# Tuning a nanobody against a DUF503 protein, one mutation at a time

The target is a DUF503 domain-containing protein from Thermotogota, possibly a single domain of it: MNKPVCCKYEVTLRVDGLFSLKSKRSLVGRLKTVLGTRWKVCVCESHRQDDLKYIGLTIAYLASTRNQAEDILHRLGVALEEESNGIIESSELSTC

The starting binder is a nanobody (VHH): DVQLVESGGGLVQPGGSLRLSCAASESTISDYPMAWYRQGPGEQRELVAVIFVRGGKLYADSVKGRFTISRDNAKNMVYLLMSNLRPEDTAVYYCNRLSKEPWGQGTQVTVSS

Computed backbone of the complex, before any changes:
């Protein structure tokens, strides 16, 4: 029996060049919108909210196969770094 | 078309260490997230670690704190340093671009006393 894979991707991005929490909120908002619209994933800021050097996100998504779950992970990783101009410093994928 | 050759596996006692290597046939692997997977006896292949293009890393919970993935783009190499090995780490280990085919032959790691 083939069933969907439920995925939780927790990520800490290191971002240089943020000089205020207002500018960070703007970037976080753009990340949430772009990822949610383009990739049909759910995104929330889950940690490091008051840290100008980091953005902490938790992303949830469904995939129909493990290969698709990993393909989405690949695309999310690329998009996160490109849209933030930052680096995925640490991350973790959990499946349920 | 990139070929990947895994090496560095072997028999090791619990608590021991090994470094796995992954050699790519062409230079373009630096443009992709690279991953180590493993498949134990009678088990499905599972993701162990990922290194993203800018050097970010992801680890499975079962190996976090014990394994380290790295890459050397100049040499077209990806590495997995495994420390504090346990019997449940016994598996054939595979290197690949994240979510891509084909798979190589892998390298066997056996942790046994």
């Amino acid at each position: 029996m083939n069933k969907p894979v439920c995925c939780k991707y927790e990520v800490t991005l290191r971002v240089d060049g943020l000089f205020s929490l207002k500018s960070k909120r703007s970037l976080v908002g753009r990340l949430k919108t772009v990822l949610g619209t383009r990739w049909k994933v759910c995104v929330c800021e889950s940690h490091r909210q008051d840290d100008l050097k980091y953005i902490g996100l938790t992303i949830a998504y469904l995939a129909s196969t493990r290969n698709q779950a990993e393909d989405i992970l690949h695309r999310l990783g690329v998009a996160l770094e490109e849209e933030s101009n930052g680096i995925i410093e640490s991350s973790e994928l959990s499946t349920c | 078309d990139v070929q990947l050759v895994e090496s560095g596996g072997g028999l090791v006692q619990p608590g021991g260490s090994l470094r796995l290597s992954c050699a790519a046939s062409e230079s373009t692997i630096s443009d992709y997230p690279m991953a180590w997977y493993r498949q134990g006896p009678g088990e499905q292949r599972e993701l162990v670690a990922v290194i993203f293009v800018r050097g970010g890393k992801l680890y499975a919970d079962s190996v976090k704190g014990r394994f380290t993935i790295s890459r050397d783009n100049a040499k077209n190499m990806v590495y997995l340093l495994m420390s504090n090995l346990r019997p449940e780490d016994t598996a054939v280990y595979y290197c690949n671009r994240l979510s891509k085919e084909p798979w190589g032959q892998g390298t066997q790691v056996t942790v046994s006393s």

The target site has a helical side, running from Asn67 to Glu82, and a strand side made of Tyr9 and Ile87 through Leu93. Loop residues Asn85 and Gly86 link the two. It is an acidic surface, with Glu70, Asp71, Glu81, Glu82, Glu89 and Glu92 set among hydrophobic side chains.

Every structure and binding outcome here is computed, and none is measured. Each candidate is made from the running best and compared with it. Nanobody residues are numbered sequentially along the chain, without an antibody numbering scheme.

## 1. Phe52Lys

Phe52Lys, in the nanobody's CDR2, is expected to reduce affinity sharply. The original phenylalanine rests against the target's Gly77 and Ile88, whereas the lysine variant cannot be placed reliably on the target.

Glycine has no side chain, so it leaves room on a helix for a flat ring to lie close. Lysine probably fills that space poorly and brings a charge to a nonpolar spot. The starting design remains the running best.

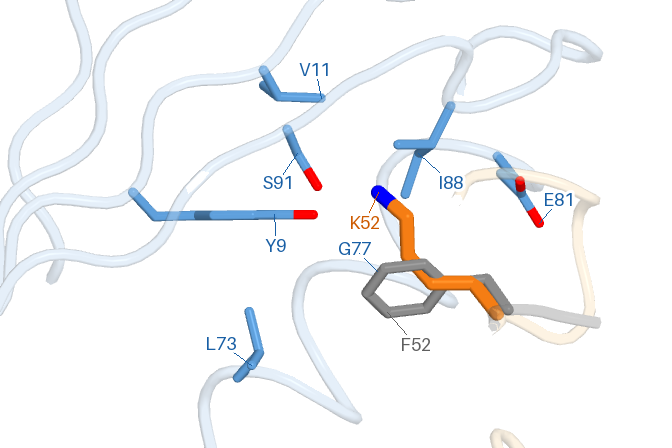
Phe52Lys overlaid on the earlier pose near Gly77 and Ile88, with the old side chain in gray, the new one in orange and target residues in blue. Only one of the repeated predictions is pictured each time, with dashes for its possible hydrogen bonds; the description keeps to bonds found in a majority of the models.

## 2. Tyr32Glu

With Tyr32Glu in CDR1, the nanobody is more likely to bind, by the model. The tyrosine has no consistent contact with the target, and the glutamate only grazes the target's His74.

So faint a contact does not explain the gain, especially as it adds negative charge near an acidic site. An indirect effect on the loop's shape is possible. Glu32 is carried forward in the new running best.

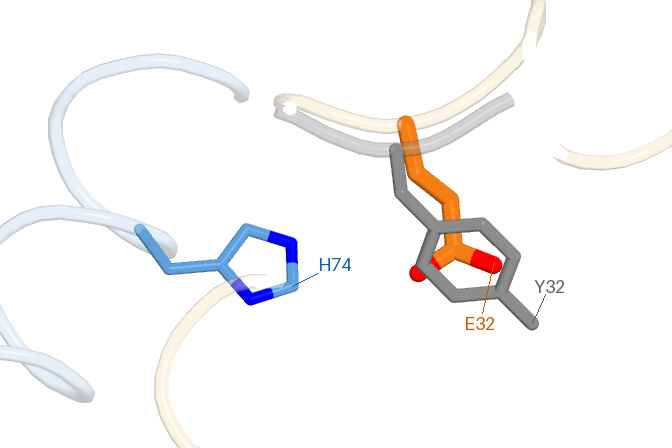
Tyr32Glu shown with the target's His74.

## 3. Phe52Lys, with Glu32 in place

On the updated background, Phe52Lys is expected to give a much weaker binder. Phe52 still covers the target's Gly77 and Ile88 in the running best, and with lysine the model again finds no convincing arrangement.

The same result on two backgrounds suggests that the trouble lies at position 52 itself. Phenylalanine stays.

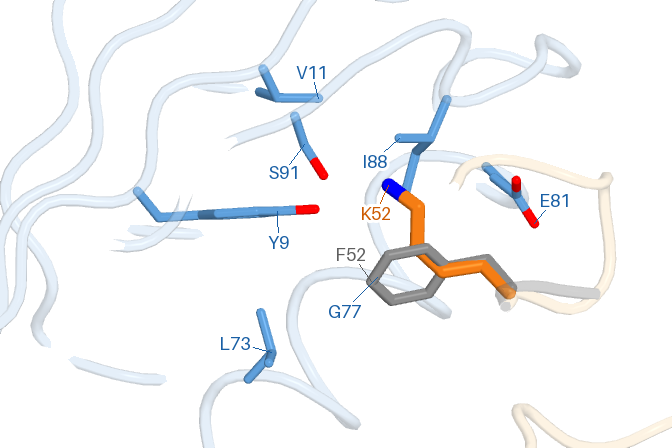
Phe52Lys laid onto the earlier pose, among target residues including Leu73, Gly77 and Ile88.

## 4. Arg54Asn

Arg54Asn, in CDR2, makes the nanobody far less likely to bind, by the model. Arg54 lies against the target's Glu81, Asn85 and Ile87. It hydrogen-bonds to Asn85 and to the backbone of Asn85 and Gly86, while its own backbone bonds to Glu81. The asparagine variant has no dependable docked structure.

Asparagine can donate hydrogen bonds too, but it is short and neutral, and probably cannot span this network. The mutation is dropped.

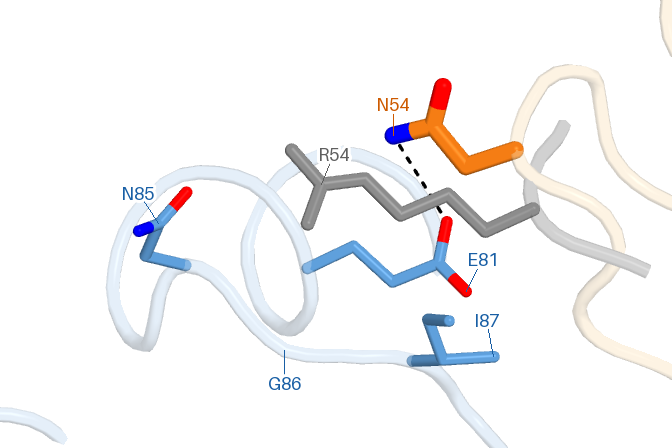
Arg54Asn beside the target's Glu81, Asn85, Gly86 and Ile87.

## 5. Gly56Tyr

A large loss of affinity is expected from Gly56Tyr, also in CDR2. Gly56 forms a backbone-to-backbone hydrogen bond with Ile88 on the target's strand. With tyrosine, the position of the whole nanobody becomes uncertain.

Such a bond needs the two main chains to come close, and an aromatic ring may simply be in the way. The running best keeps its glycine.

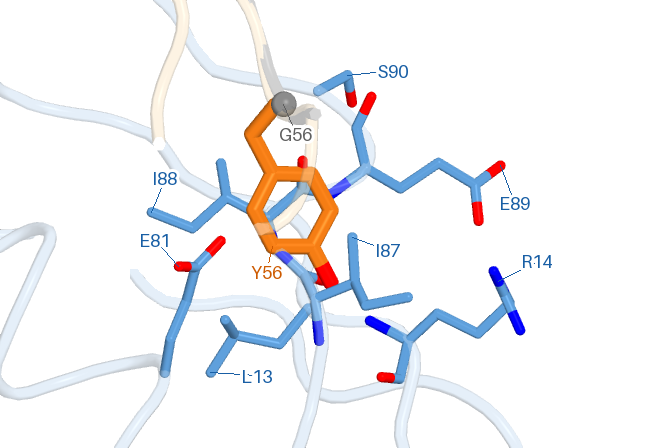
Gly56Tyr superimposed on the earlier pose, next to target residues Ile87 through Ser90.

## 6. Gly56Asn

The Gly56Asn candidate is expected to be a far weaker binder. In place of glycine's backbone bond to the target's Ile88, there is no trustworthy interface to inspect.

Asparagine is much smaller than tyrosine and often substitutes for glycine in turns. That it fares badly too suggests very little room, or a backbone shape that only glycine adopts comfortably. It is not kept.

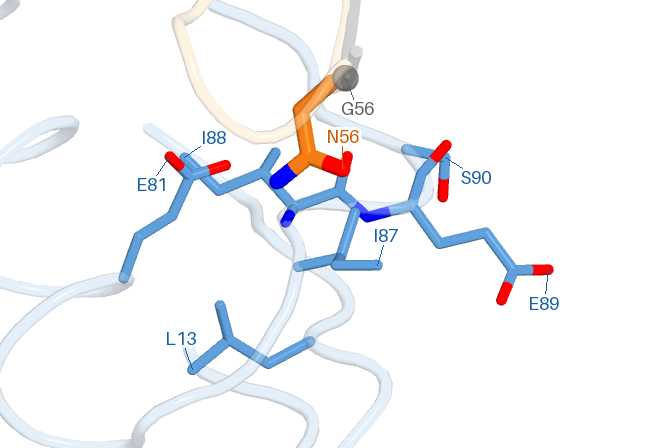
Gly56Asn set on the earlier pose, near the target's Ile87, Ile88 and Glu89.

## 7. Gly56Ile

Gly56Ile leaves the nanobody much less likely to bind, by the model. This variant also lacks a settled placement, so nothing supports the original backbone pairing with the target's Ile88.

Isoleucine branches right next to the main chain and restricts its shape. Aromatic, polar and aliphatic replacements all do poorly here, which points to the absence of a side chain as the useful feature. Gly56 remains.

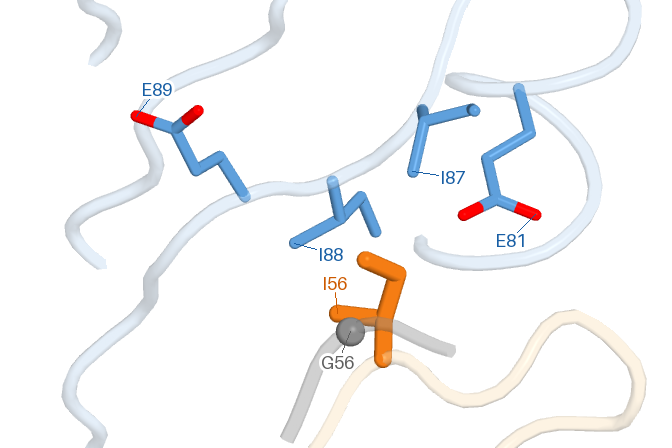
Gly56Ile with the target's Glu81, Ile87, Ile88 and Glu89.

## 8. Lys100Val

In CDR3, Lys100Val is expected to reduce affinity. The lysine just brushes the target's His74, and the valine makes no regular contact. Elsewhere, the nanobody's framework residue Tyr37 loses both its hydrogen bond and its packing with the target's Glu70.

The cost may therefore be indirect, through a shift in how the nanobody sits. Removing a positive charge near an acidic surface could also contribute. Lys100 is retained.

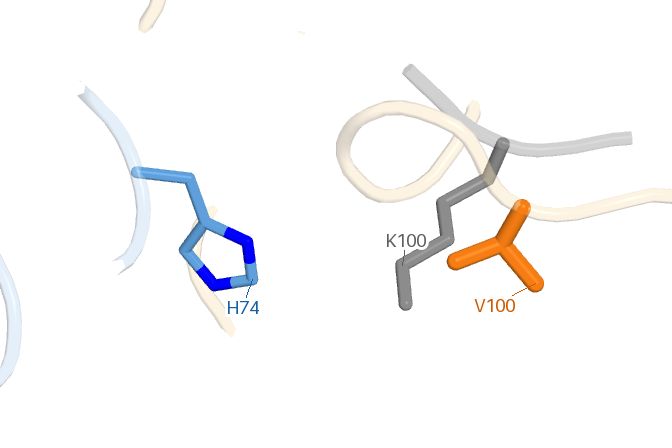
Lys100Val and the target's His74.

## 9. Arg54Tyr

Swapping in tyrosine through Arg54Tyr is expected to produce a much weaker binder. Arginine reaches across the target's Glu81 and Ile87 to the Asn85–Gly86 loop, but the model cannot settle on a complex for the variant.

Tyrosine offers length and a hydroxyl group. Still, a rigid, neutral ring is probably a poor substitute for a flexible, charged side chain with several hydrogen-bond donors. The running best is unchanged.

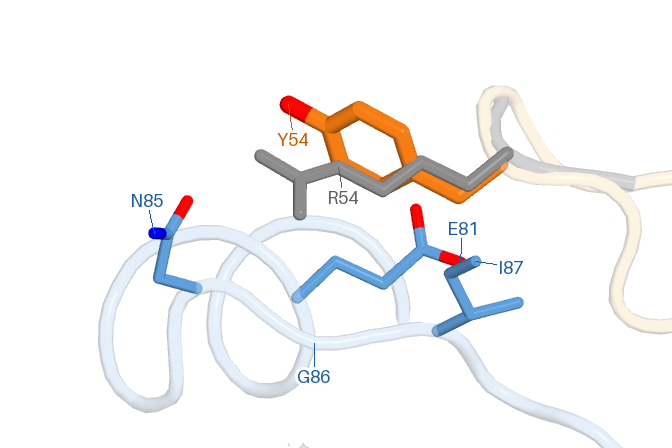
Arg54Tyr overlaid on the earlier pose at the target's Glu81, Asn85, Gly86 and Ile87.

## 10. Leu98His

The model rates the nanobody as less likely to bind with Leu98His in CDR3. Leucine sits snugly against the target's His74, while histidine only skims His74 and Asp71.

Other contacts rearrange. The nanobody's Pro33 loses its packing against His74, and Tyr37 loses its hydrogen bond to Glu70. In exchange, its Val50 meets His74 and the backbone of its Leu47 bonds to Glu70. The polar ring seems to fit the helix less well than leucine does, and the new contacts do not make up the difference. Leu98 stays.

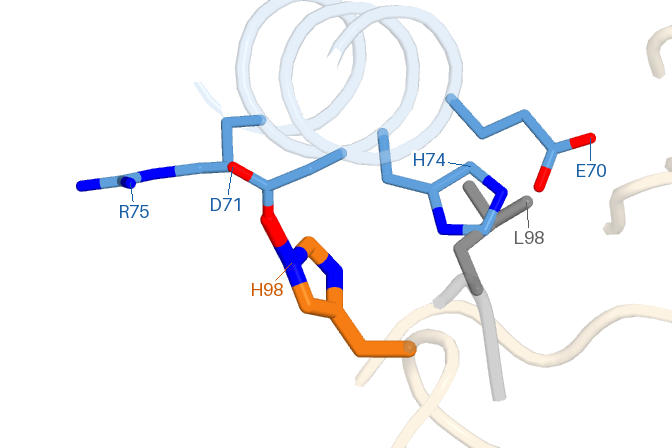
Leu98His facing the target's Glu70, Asp71, His74 and Arg75.

## 11. Phe52Asn

Phe52Asn is expected to reduce affinity by a wide margin. The ring that covers the target's Gly77 and Ile88 is gone, and no reliable binding geometry emerges.

Asparagine is neutral, so charge alone is unlikely to explain the losses at this position. Both it and lysine lack a broad hydrophobic face, which is probably what this patch needs. Phe52 is kept.

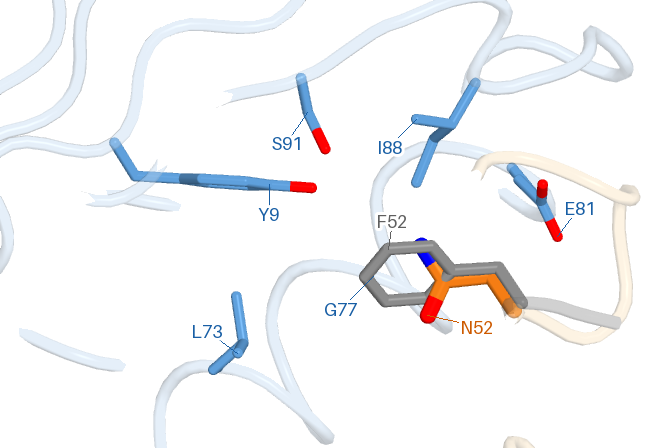
Phe52Asn placed on the earlier pose, near the target's Leu73, Gly77 and Ile88.

## 12. Ser99Lys

With Ser99Lys in CDR3, the nanobody is expected to be a far weaker binder. Serine nestles against the target's Glu70, whereas the lysine variant yields no well-defined complex.

On charge alone, lysine looks attractive beside the target's Glu70 and Asp71. It may be too long for the space, or be repelled by the target's nearby Arg66, though the contacts cannot settle this. The serine remains.

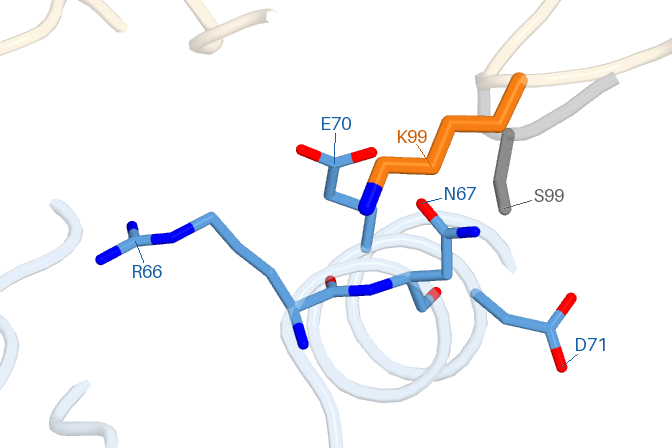
Ser99Lys laid onto the earlier pose, with the target's Arg66, Asn67, Glu70 and Asp71.

## 13. Arg54Leu

Binding is far less likely with Arg54Leu, by the model. Arginine both packs and hydrogen-bonds at the end of the target's helix, and with leucine the docking becomes unreliable.

Leucine could in principle mimic arginine's hydrocarbon stem against the target's Ile87, but its side chain cannot bond to Asn85 or Gly86. Hydrophobic contact alone appears insufficient, and the mutation is set aside.

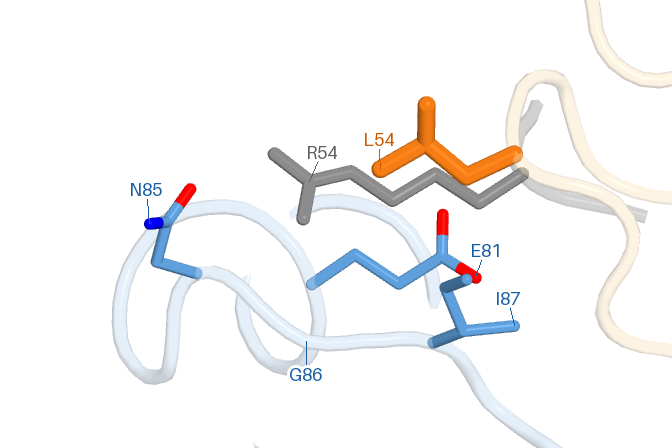
Arg54Leu next to the target's Glu81, Asn85, Gly86 and Ile87.

## 14. Arg54Phe

A steep drop in affinity is expected for Arg54Phe. Arginine's contacts with the target's Glu81 and the adjoining loop give way to a complex that the model cannot pin down.

Phenylalanine supplies more nonpolar surface than leucine, yet it has neither a charge nor side-chain donors. Together with the tyrosine result, this suggests that bulk cannot replace arginine's polar tip. Arg54 stays.

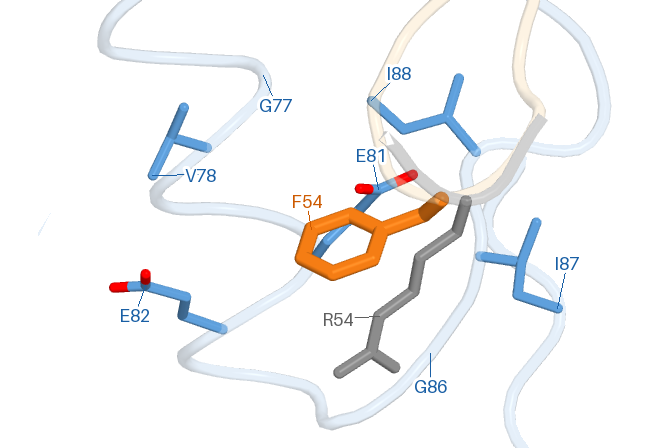
Arg54Phe superimposed on the earlier pose, among target residues including Glu81, Glu82, Gly86 and Ile87.

## 15. Arg54Ser

Arg54Ser is expected to make a much weaker binder. The arginine touches the target's Glu81, Asn85, Gly86 and Ile87, while the serine variant has no credible position on the target.

Serine is small enough that crowding is an unlikely cause. The simplest reading of all the replacements at 54 is that the site needs arginine's combination of reach, positive charge and hydrogen bonding. The running best keeps it.

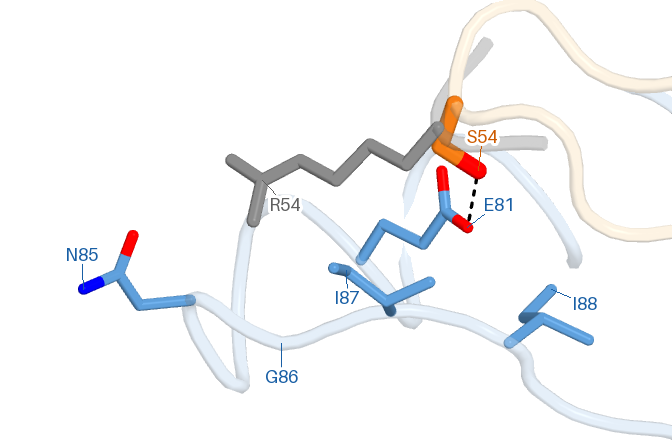
Arg54Ser shown with the target's Glu81 and Asn85 through Ile88.

## 16. Pro33Ile

Pro33Ile, in CDR1, is expected to enhance affinity greatly. In the running best, proline leans on the target's His74 and Val78. Isoleucine keeps the His74 contact and trades Val78 for Gly77, while the nanobody's Ser99 picks up a contact with the target's Asp71.

The branched hydrophobic side chain probably fits the shallow space over Gly77 better, alongside the nanobody's Phe52. Removing proline's ring may also let the loop relax. Ile33 joins Glu32 in the new running best.

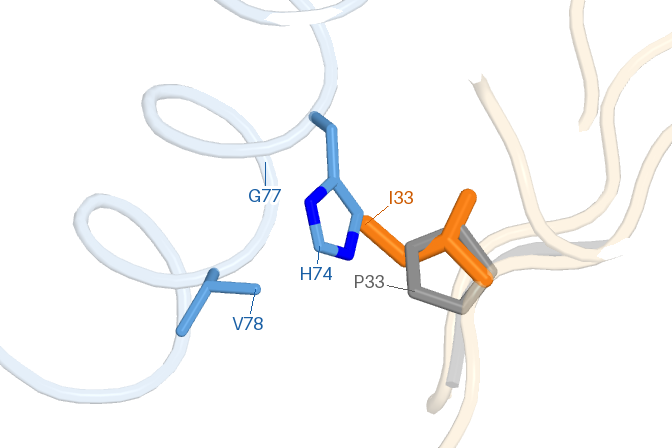
Pro33Ile against the target's His74, Gly77 and Val78.

## 17. Val53Arg

Adding Val53Arg in CDR2 is expected to give a stronger binder. Valine makes only glancing contact with the target's Glu81, whereas arginine forms a salt bridge with Glu82. The nanobody's Arg54 also gains a hydrogen bond to the backbone of Glu81. Gly56's backbone bond with the target's Ile88, which had dropped out along the way, returns.

A long, positive side chain appears to reach an acidic partner that valine cannot, and it may steady the rest of CDR2. Arg53 is carried forward.

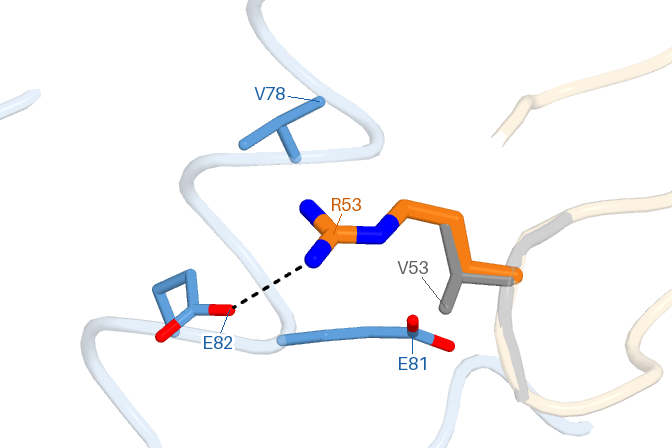
Val53Arg with the target's Val78, Glu81 and Glu82.

## The resulting design

The best design overall carries Tyr32Glu + Pro33Ile + Val53Arg. By the model, it is far more likely to bind than the starting nanobody, and its interface is predicted with confidence.

Its sequence is: DVQLVESGGGLVQPGGSLRLSCAASESTISDEIMAWYRQGPGEQRELVAVIFRRGGKLYADSVKGRFTISRDNAKNMVYLLMSNLRPEDTAVYYCNRLSKEPWGQGTQVTVSS

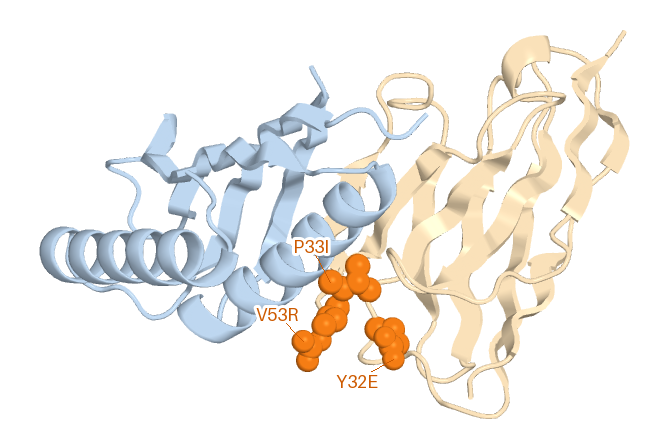
The final complex, with the target in pale blue, the nanobody in pale orange and the side chains that differ from the start as orange spheres.

## What this target wants from a binder

Along the middle of the target's helix, the predictions favor hydrophobic side chains. The nanobody's Ile33 covers His74 and Gly77, Phe52 bridges Gly77 and Ile88, and Leu98 meets Leu73 and His74. Polar replacements at 52 and 98 are best avoided.

At the acidic end of the helix, they favor arginine at both 53 and 54. In the final model, Arg53 pairs with Glu82, while Arg54 forms salt bridges with Glu81 and Glu82 and bonds to the backbone of Glu81 and Gly86. None of the neutral replacements tried at 54 comes close.

Close approaches appear to need small residues: glycine at 56 for backbone pairing with the target's Ile88, and serine at 99 against Glu70 and Asp71. Positive charge does not help everywhere on this acidic site, as lysine at 52 and 99 shows. The predictions also prefer Lys100 to valine and Glu32 to tyrosine, for less clear reasons.

The remaining contacts were never mutated, so their importance is inferred from the structure alone. The nanobody's Tyr37 hydrogen-bonds to Glu70, and its Leu58 sits among Tyr9, Leu73 and Ser91 through Leu93. Its Lys64 forms a salt bridge with Glu92, though its Asp61 leaves a like charge close to that same target glutamate.